Designing a minibinder for ribosomal protein uL24

The target is uL24, a protein of the large ribosomal subunit, from the Asgard group of archaea.

Target sequence: MTKRPSSKSPRKQRRRIYKDPVHAHKNMLRCRLDEDLREEYGVRSMVVRKGDLVRIVRGQFRDTEAKVTRVDYSRIRVYVDAATTTKADGKEAPVPLHPSNLMIVKLELDDDRKRILERRMAEPLEVE

The starting design is a minibinder of 63 residues: PPETKEERLDREMAEDVRPLLELILRENGVEPSEELAEKFREYMISRPFLDVLEVIMQIIAEQ

Predicted structure:
């Protein structure tokens, strides 16, 4: 005789509709901010964009700073100018990086980015 | 012995990416737990040449 779990929460099922997986993919493109940026803007992380300066903090390019050249939101890949490999034909190919291995050290600012920062700065930080 | 600055960074990264760990565990049929979260923190510190996804996949392979 198998014992069923005592709860199937209807609230969890309604939460699935509210938290669409496509929306969650954009959050996976968030990179942590350097300590100086966290203090300046009061936020811990931002969705990374082309033009941001990032430091690679894990893997083969660890401790390299580079500018983001392209972001692939559907495959969760970030490409930077210093992370390349040489193919057999001598051409260089960019090595894709996952945002979890990056830290933004300088933000590319435009009017849209400033509005995003202003909205995020109005929200209280949860924990240190 | 005091924690090095590199170990502190890796521990802080492990906490920051905990939602990513939990998402990928569930996508691979592994239920998140505090035991797995502690193992993830330990591997992040001890295996700095693995990127975050490689550490997660190593934990999944051990399950």
């Amino acid at each position: 005789m198998t014992k069923r779990p005592s709860s199937k929460s209807p609230r969890k099922q309604r939460r699935r509709i509210y938290k669409d997986p496509v929306h969650a993919h954009k959050n996976m493109l968030r990179c942590r901010l350097d300590e100086d940026l966290r203090e300046e803007y009061g936020v811990r992380s931002m969705v990374v964009r082309k033009g941001d300066l990032v430091r690679i903090v894990r893997g083969q390019f660890r401790d390299t700073e580079a500018k983001v050249t392209r972001v692939d939101y559907s495959r969760i890949r970030v490409y930077v100018d210093a992370a390349t490999t040489t193919k057999a034909d001598g051409k260089e190919a960019p090595v894709p990086l996952h945002p979890s291995n990056l830290m933004i050290v300088k933000l590319e600012l435009d009017d849209d980015r400033k509005r995003i920062l202003e909205r995020r700065m109005a929200e209280p930080l949860e924990v240190e | 012995p005091p924690e090095t600055k590199e170990e502190r960074l890796d521990r802080e990264m492990a906490e920051d990416v905990r939602p990513l760990l939990e998402l990928i565990l569930r996508e691979n049929g592994v239920e998140p737990s505090e035991e797995l979260a502690e193992k993830f923190r330990e591997y992040m510190i001890s295996r700095p040449f693995l990127d975050v996804l490689e550490v997660i996949m190593q934990i999944i392979a051990e399950q």

The binding site on the target is rich in arginine. Loops supply Val57, Arg58, Gly59, Gln60 and Arg62, along with His98, Ser100 and Asn101. Strands add Arg32, Arg55, Leu102 and Met103, while Glu35 and Arg38 are helical. The binder meets this surface with three helices and the loop between helices 2 and 3.

Every structure and every effect on binding described here is computed rather than measured. Each mutant is made from the running best, at first the starting design, and is compared with it. All substitutions are in the binder.

1. Does the L50D mutant still hold onto the target as well as before? No, it is predicted to hold on less well. Binder Leu50 sits in the loop and makes a backbone hydrogen bond to target Arg58. With aspartate there, the binder cannot be placed reliably on the target. An acid near an arginine might look attractive, but the original bond needs no charge on the side chain, and leucine may help shape the loop that presents it. The starting design remains the running best.

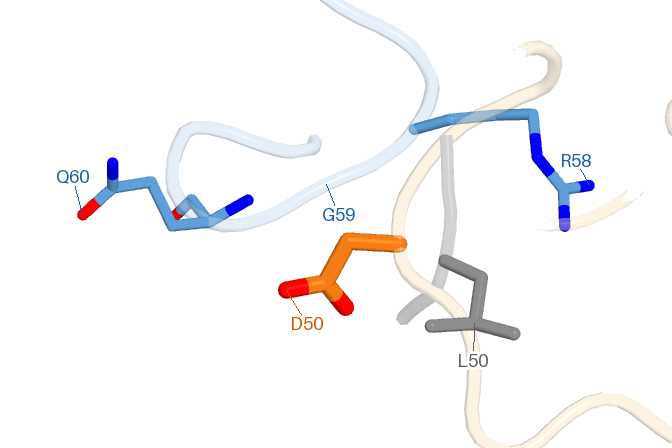
L50D is laid onto the earlier design's pose, with the old side chain in gray, the new one in orange, and target Arg58, Gly59 and Gln60 in blue. The close-ups each come from a single predicted structure, whose polar contacts are dashed; the text follows the consensus of the predictions, so the two can differ.

2. Is V17N a gain or a loss for binding? It is a large predicted gain. Binder position 17, in helix 1, only grazes target Ser100 as either valine or asparagine, and binder Met13 stops resting against target Arg58. These contacts do not explain so large a change, although a polar amide may suit the surroundings of a serine better than a hydrophobic branch does. V17N is carried forward.

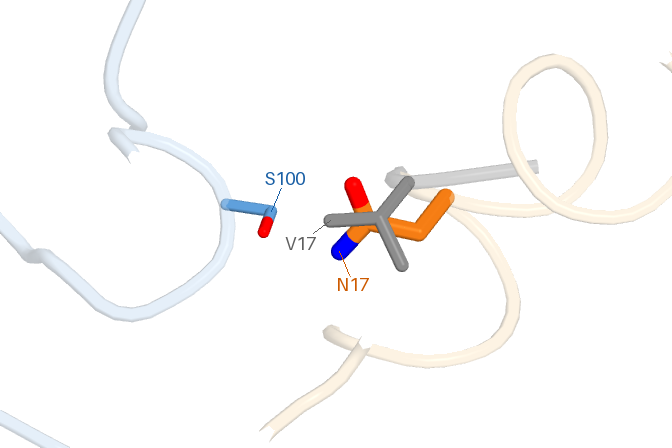
V17N is shown beside target Ser100.

3. What is the verdict on V55A? It is computed to be strongly detrimental. Binder Val55, in helix 3, lightly touches target Arg58, whereas alanine makes no lasting contact. Binder Leu9 also loses its packing with target Val57, and binder Asp10 its salt bridge to target Arg62. Since those losses are in helix 1, the bulk of valine may help hold the helices in position. Val55 stays.

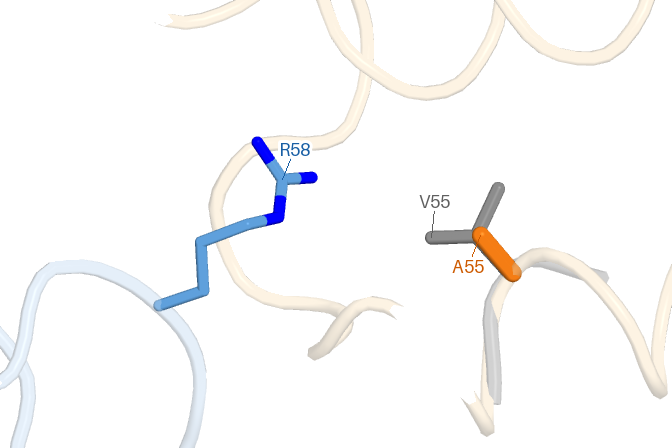
V55A is shown beside target Arg58.

4. Does the D10W mutant hold on more tightly? Seemingly not, as its predicted grip stays similar. Binder Asp10, in helix 1, forms salt bridges with target Arg58 and Arg62, while tryptophan lies against Arg58. Binder Leu9, Met13 and Val52 gain packing with target Met103, Arg58 and Asn101 respectively, and binder Arg8 loses its salt bridge to target Glu35. Added packing plausibly offsets the lost charge pairs. The substitution is not kept.

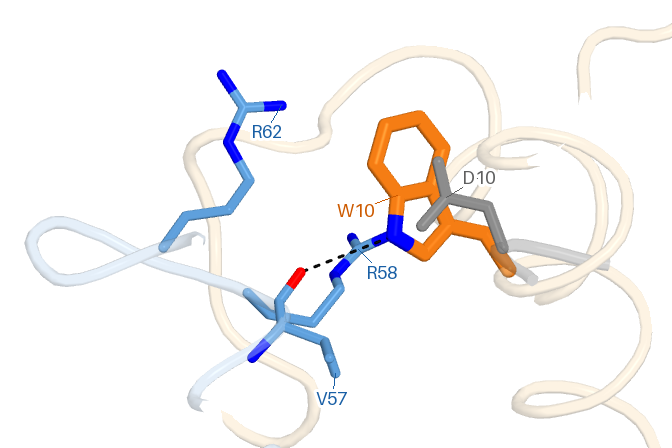
D10W is shown with target Val57, Arg58 and Arg62.

5. With L20H and P48Y together, does the binder hold on as well as before? No, its modelled hold is far weaker. In the running best, Leu20 in helix 1 brushes target His98 and Ser100. Binder Pro48, in the loop, rests against target Arg62 and shares a hydrogen bond between main chains with target Gly59. The mutant has no dependable bound arrangement. Either a more polar residue on the helix or a more flexible loop could be responsible, and both substitutions are dropped.

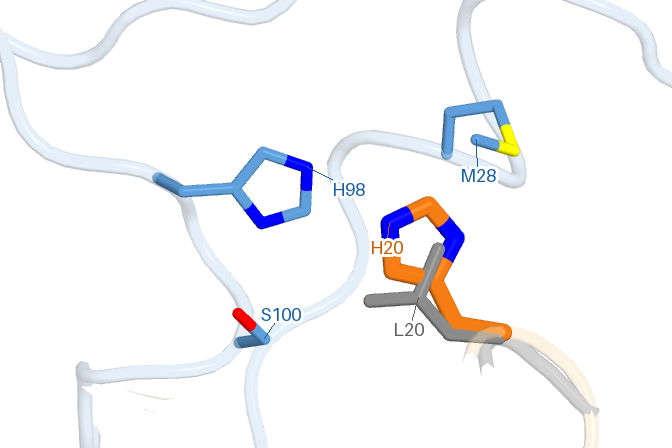
L20H is laid onto the earlier design's pose near target Met28, His98 and Ser100.

6. Would you call M44L a gain or a loss? The prediction is a large loss. Binder Met44, in helix 2, lies against target Arg58 and makes a backbone hydrogen bond to it. The leucine mutant yields no trustworthy model of the complex. Both side chains are hydrophobic, so shape may be what matters: flexible, unbranched methionine can follow an arginine side chain in a way that shorter, forked leucine may not. Met44 stays.

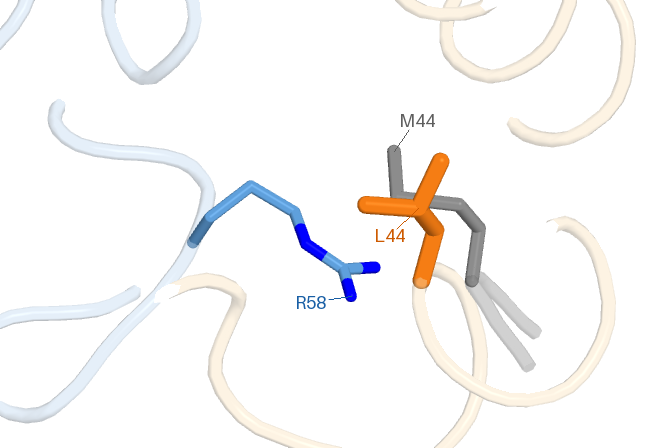
M44L is laid onto the earlier design's pose beside target Arg58.

7. What is the verdict on N17I? It is strongly detrimental to predicted binding. Binder Asn17 makes only glancing contact with target Ser100, yet with isoleucine the placement of the binder becomes uncertain. Isoleucine, like the original valine, is hydrophobic and branches next to the backbone, so one or both traits may be unwelcome at this point in helix 1. Asn17 is retained.

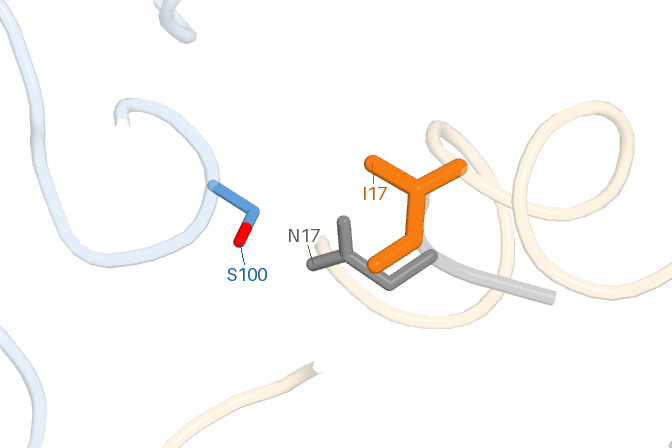
N17I is shown beside target Ser100.

8. Does P48E tighten the binder's hold? Seemingly not, as the computed grip loosens greatly. Binder Pro48 meets target Gly59 and Arg62, and the glutamate mutant settles into no convincing position. Glutamate could in principle pair with a nearby arginine, but it lacks the ring with which proline restrains the backbone. That restraint may be worth more to the loop than an extra charge. Pro48 stays.

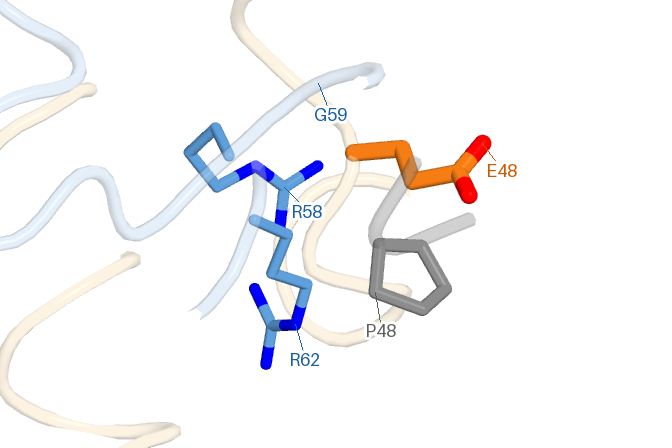
P48E is laid onto the earlier design's pose near target Arg58, Gly59 and Arg62.

9. Does a mutant with both N17L and P48Y still hold on as well? No, it is expected to hold on far less well. It replaces binder Asn17, near target Ser100, and binder Pro48, against target Gly59 and Arg62, and its own contacts cannot be assigned reliably. The result fits the earlier signs that position 17 prefers a polar residue and position 48 a proline, but it cannot divide the blame between them. Neither substitution is kept.

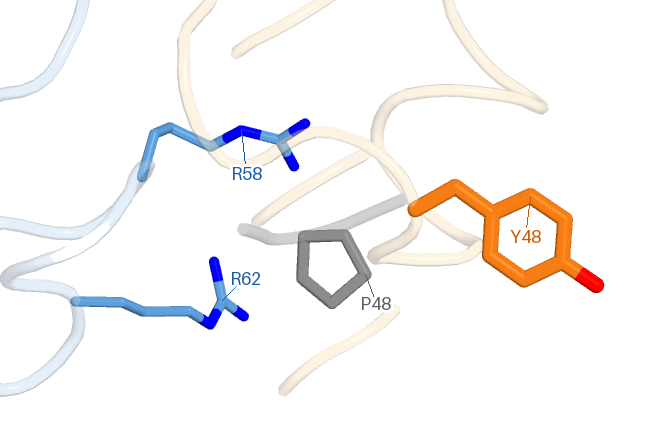
P48Y is laid onto the earlier design's pose near target Arg58 and Arg62.

10. Are L9E and L23E together a gain or a loss? They are a large loss in modelled binding. Both lie in helix 1. Binder Leu9 packs against target Val57, whereas Glu9 forms a salt bridge with target Arg55 and lies against target Met103. Binder position 23 has no persistent target contact either way, and binder Met13 regains packing with target Arg58. The new salt bridge may be a poor trade for hydrophobic contact with Val57, though the pair does not isolate L9E. The running best is unchanged.

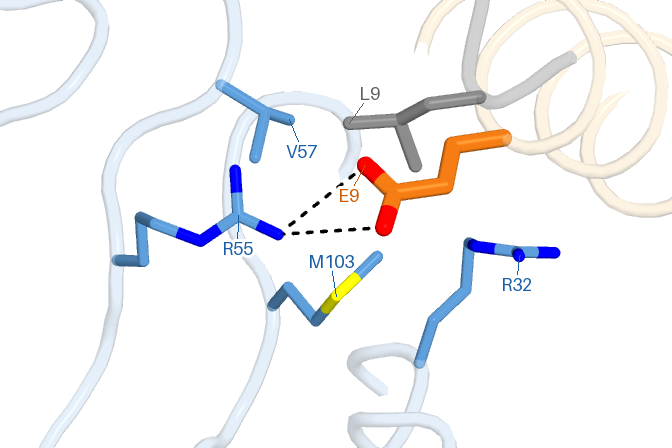
L9E is shown with target Arg32, Arg55, Val57 and Met103.

11. What is the verdict on F49I? It is predicted to be highly detrimental. Binder Phe49, in the loop, skims target Gly59 and Gln60, while isoleucine skims Gly59 and Asn101. Next door, binder Pro48 loses its packing against target Arg62. A side chain that branches close to the backbone may shift the loop and so disturb its neighbor. F49I is set aside.

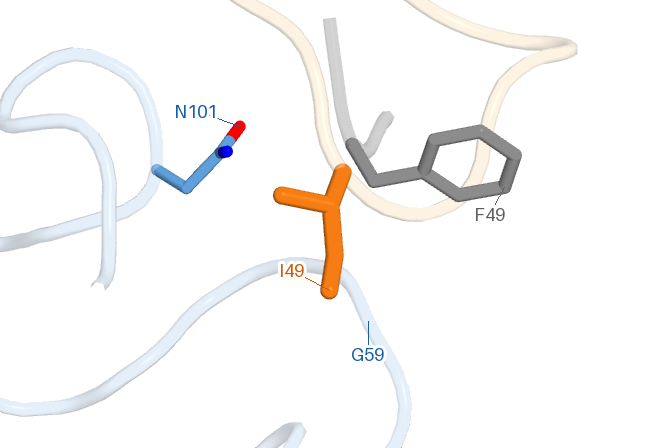
F49I is shown near target Gly59 and Asn101, with the old binder laid onto the new pose.

12. Does the M44E mutant grip the target more tightly? Seemingly not, as its predicted grip is much looser. Glutamate offers an opposite charge to target Arg58, where binder Met44 supplies packing and a backbone hydrogen bond, but no well-defined complex results. Taken with M44L, this suggests that the position needs a side chain that is both nonpolar and pliable. Met44 again stays.

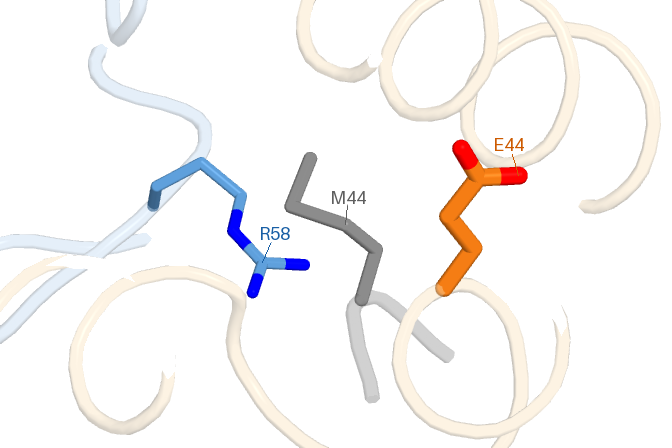
M44E is laid onto the earlier design's pose beside target Arg58.

13. With E6L and R8M, does the binder hold on as well as before? No, it is computed to hold on less well. In helix 1, binder position 6 only brushes target Arg62 as either glutamate or leucine. Binder Arg8 forms a salt bridge with target Glu35, and methionine keeps no regular contact. That bridge also disappears with D10W at no net cost, so it may not be the whole explanation, and removing an acid near Arg62 could contribute. Both substitutions are dropped.

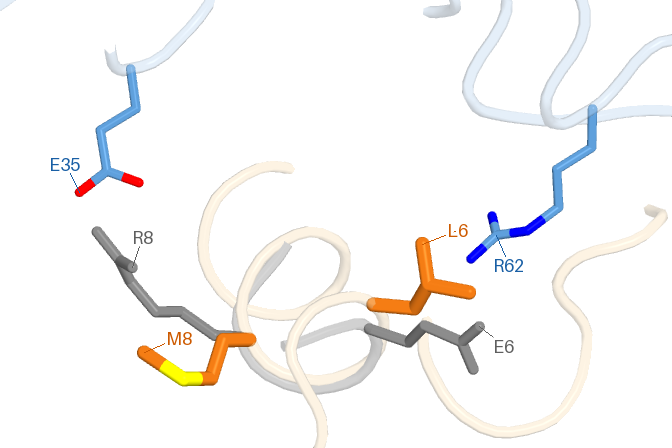
E6L and R8M are shown with target Glu35 and Arg62.

14. In your view, is F49E a gain or a loss? It is a predicted gain. Binder Glu49 touches target Gly59 and Gln60 only lightly, as phenylalanine does, and the salt bridge from binder Arg8 to target Glu35 is lost. The direct contacts do not account for the improvement. One possibility is a longer-range attraction between the acidic loop and the target's arginines. F49E joins V17N in the running best.

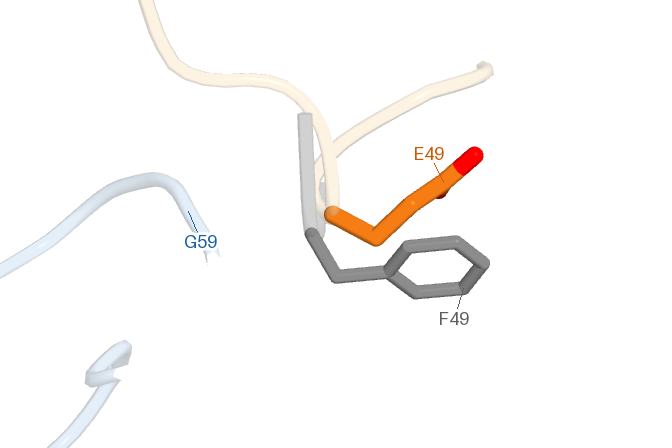
F49E is shown beside target Gly59.

15. What is the verdict on L23E with V52T? The pair is predicted to be beneficial. Binder Val52, in helix 3, packs against target Ser100 and Asn101 and makes a backbone hydrogen bond to Asn101. Threonine is similar in size but carries a hydroxyl. It keeps the Ser100 packing and the backbone bond, and adds hydrogen bonds to Asn101 and to the backbone of Ser100. In helix 1, L23E gives up a faint contact with target Met28. Binder Asn17 and Leu20 now sit against target Ser100 and His98 respectively, while binder Asp16 loses a salt bridge to target Arg44. The new hydrogen bonds are a plausible cause, but neither substitution is tested alone. Both are carried forward.

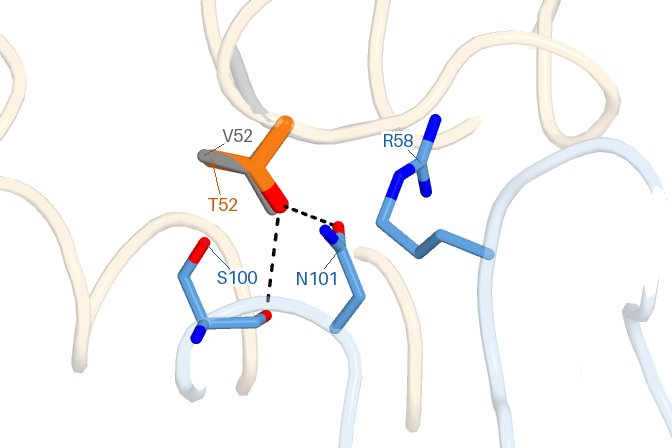
V52T is shown near target Arg58, Ser100 and Asn101, with the old binder laid onto the new pose.

16. Does the P48Q mutant hold on more tightly? Seemingly not, as its modelled grip loosens sharply. Binder Gln48 keeps both the main-chain hydrogen bond with target Gly59 and the packing against target Arg62, so the contacts leave the loss unexplained. As with glutamate and tyrosine here, a reasonable inference is that the loop misses the rigidity of proline. Pro48 stays.

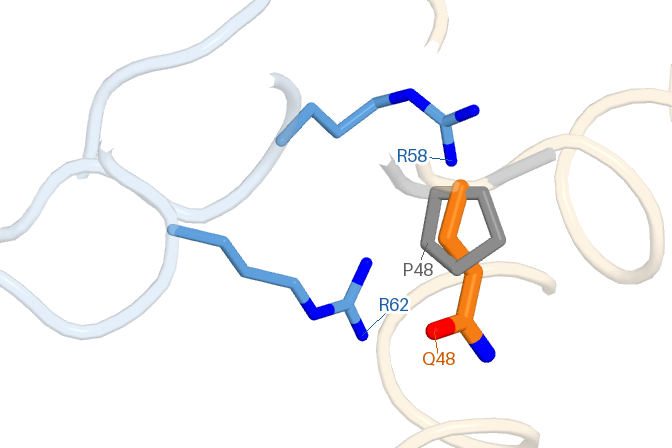
P48Q is shown with target Arg58 and Arg62.

The best design overall is mutant 15, which carries V17N, L23E, F49E and V52T. It is predicted to bind far better than the starting design, and its interface is modelled with confidence.

Final sequence: PPETKEERLDREMAEDNRPLLEEILRENGVEPSEELAEKFREYMISRPELDTLEVIMQIIAEQ

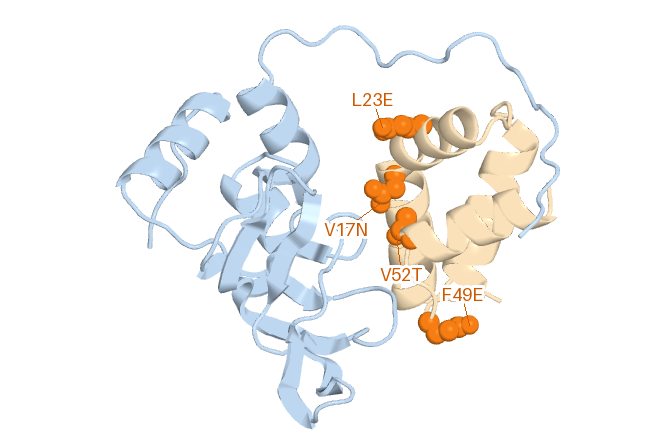
The final complex is shown with the target in pale blue, the binder in pale orange and the side chains that differ from the start as orange spheres.

The predictions favor a binder whose backbone fits the target loop around Arg58. Binder Met44, Arg47 and Leu50 make backbone hydrogen bonds to that arginine, and binder Pro48 bonds to target Gly59 while resting against target Arg62. Among the binder residues tried, the preferred ones are flexible methionine at 44, rigid proline at 48, glutamate at 49, leucine at 50 and, in helix 3, valine at 55.

Near target Ser100 and Asn101, the predictions favor small polar side chains: asparagine at binder position 17 and probably threonine at 52, which is seen only alongside Glu23. Hydrophobic residues carry much of the rest, with binder Leu20 and Leu53 against target His98, and binder Leu9 and Met13 against target Arg32 and Val57. Binder Glu12 and Asp16 pair with target Arg32, and binder Asp10 with target Arg58, although tryptophan at 10 fares about as well.

The predictions argue against replacing binder Pro48 or Met44, shrinking Val55, or putting isoleucine at 17 or 49. They also argue against adding acids simply because the target is rich in arginine. Glutamate helps at binder position 49, but acids at 44, 48 and 50 all weaken predicted binding, as does the pair of substitutions that includes L9E.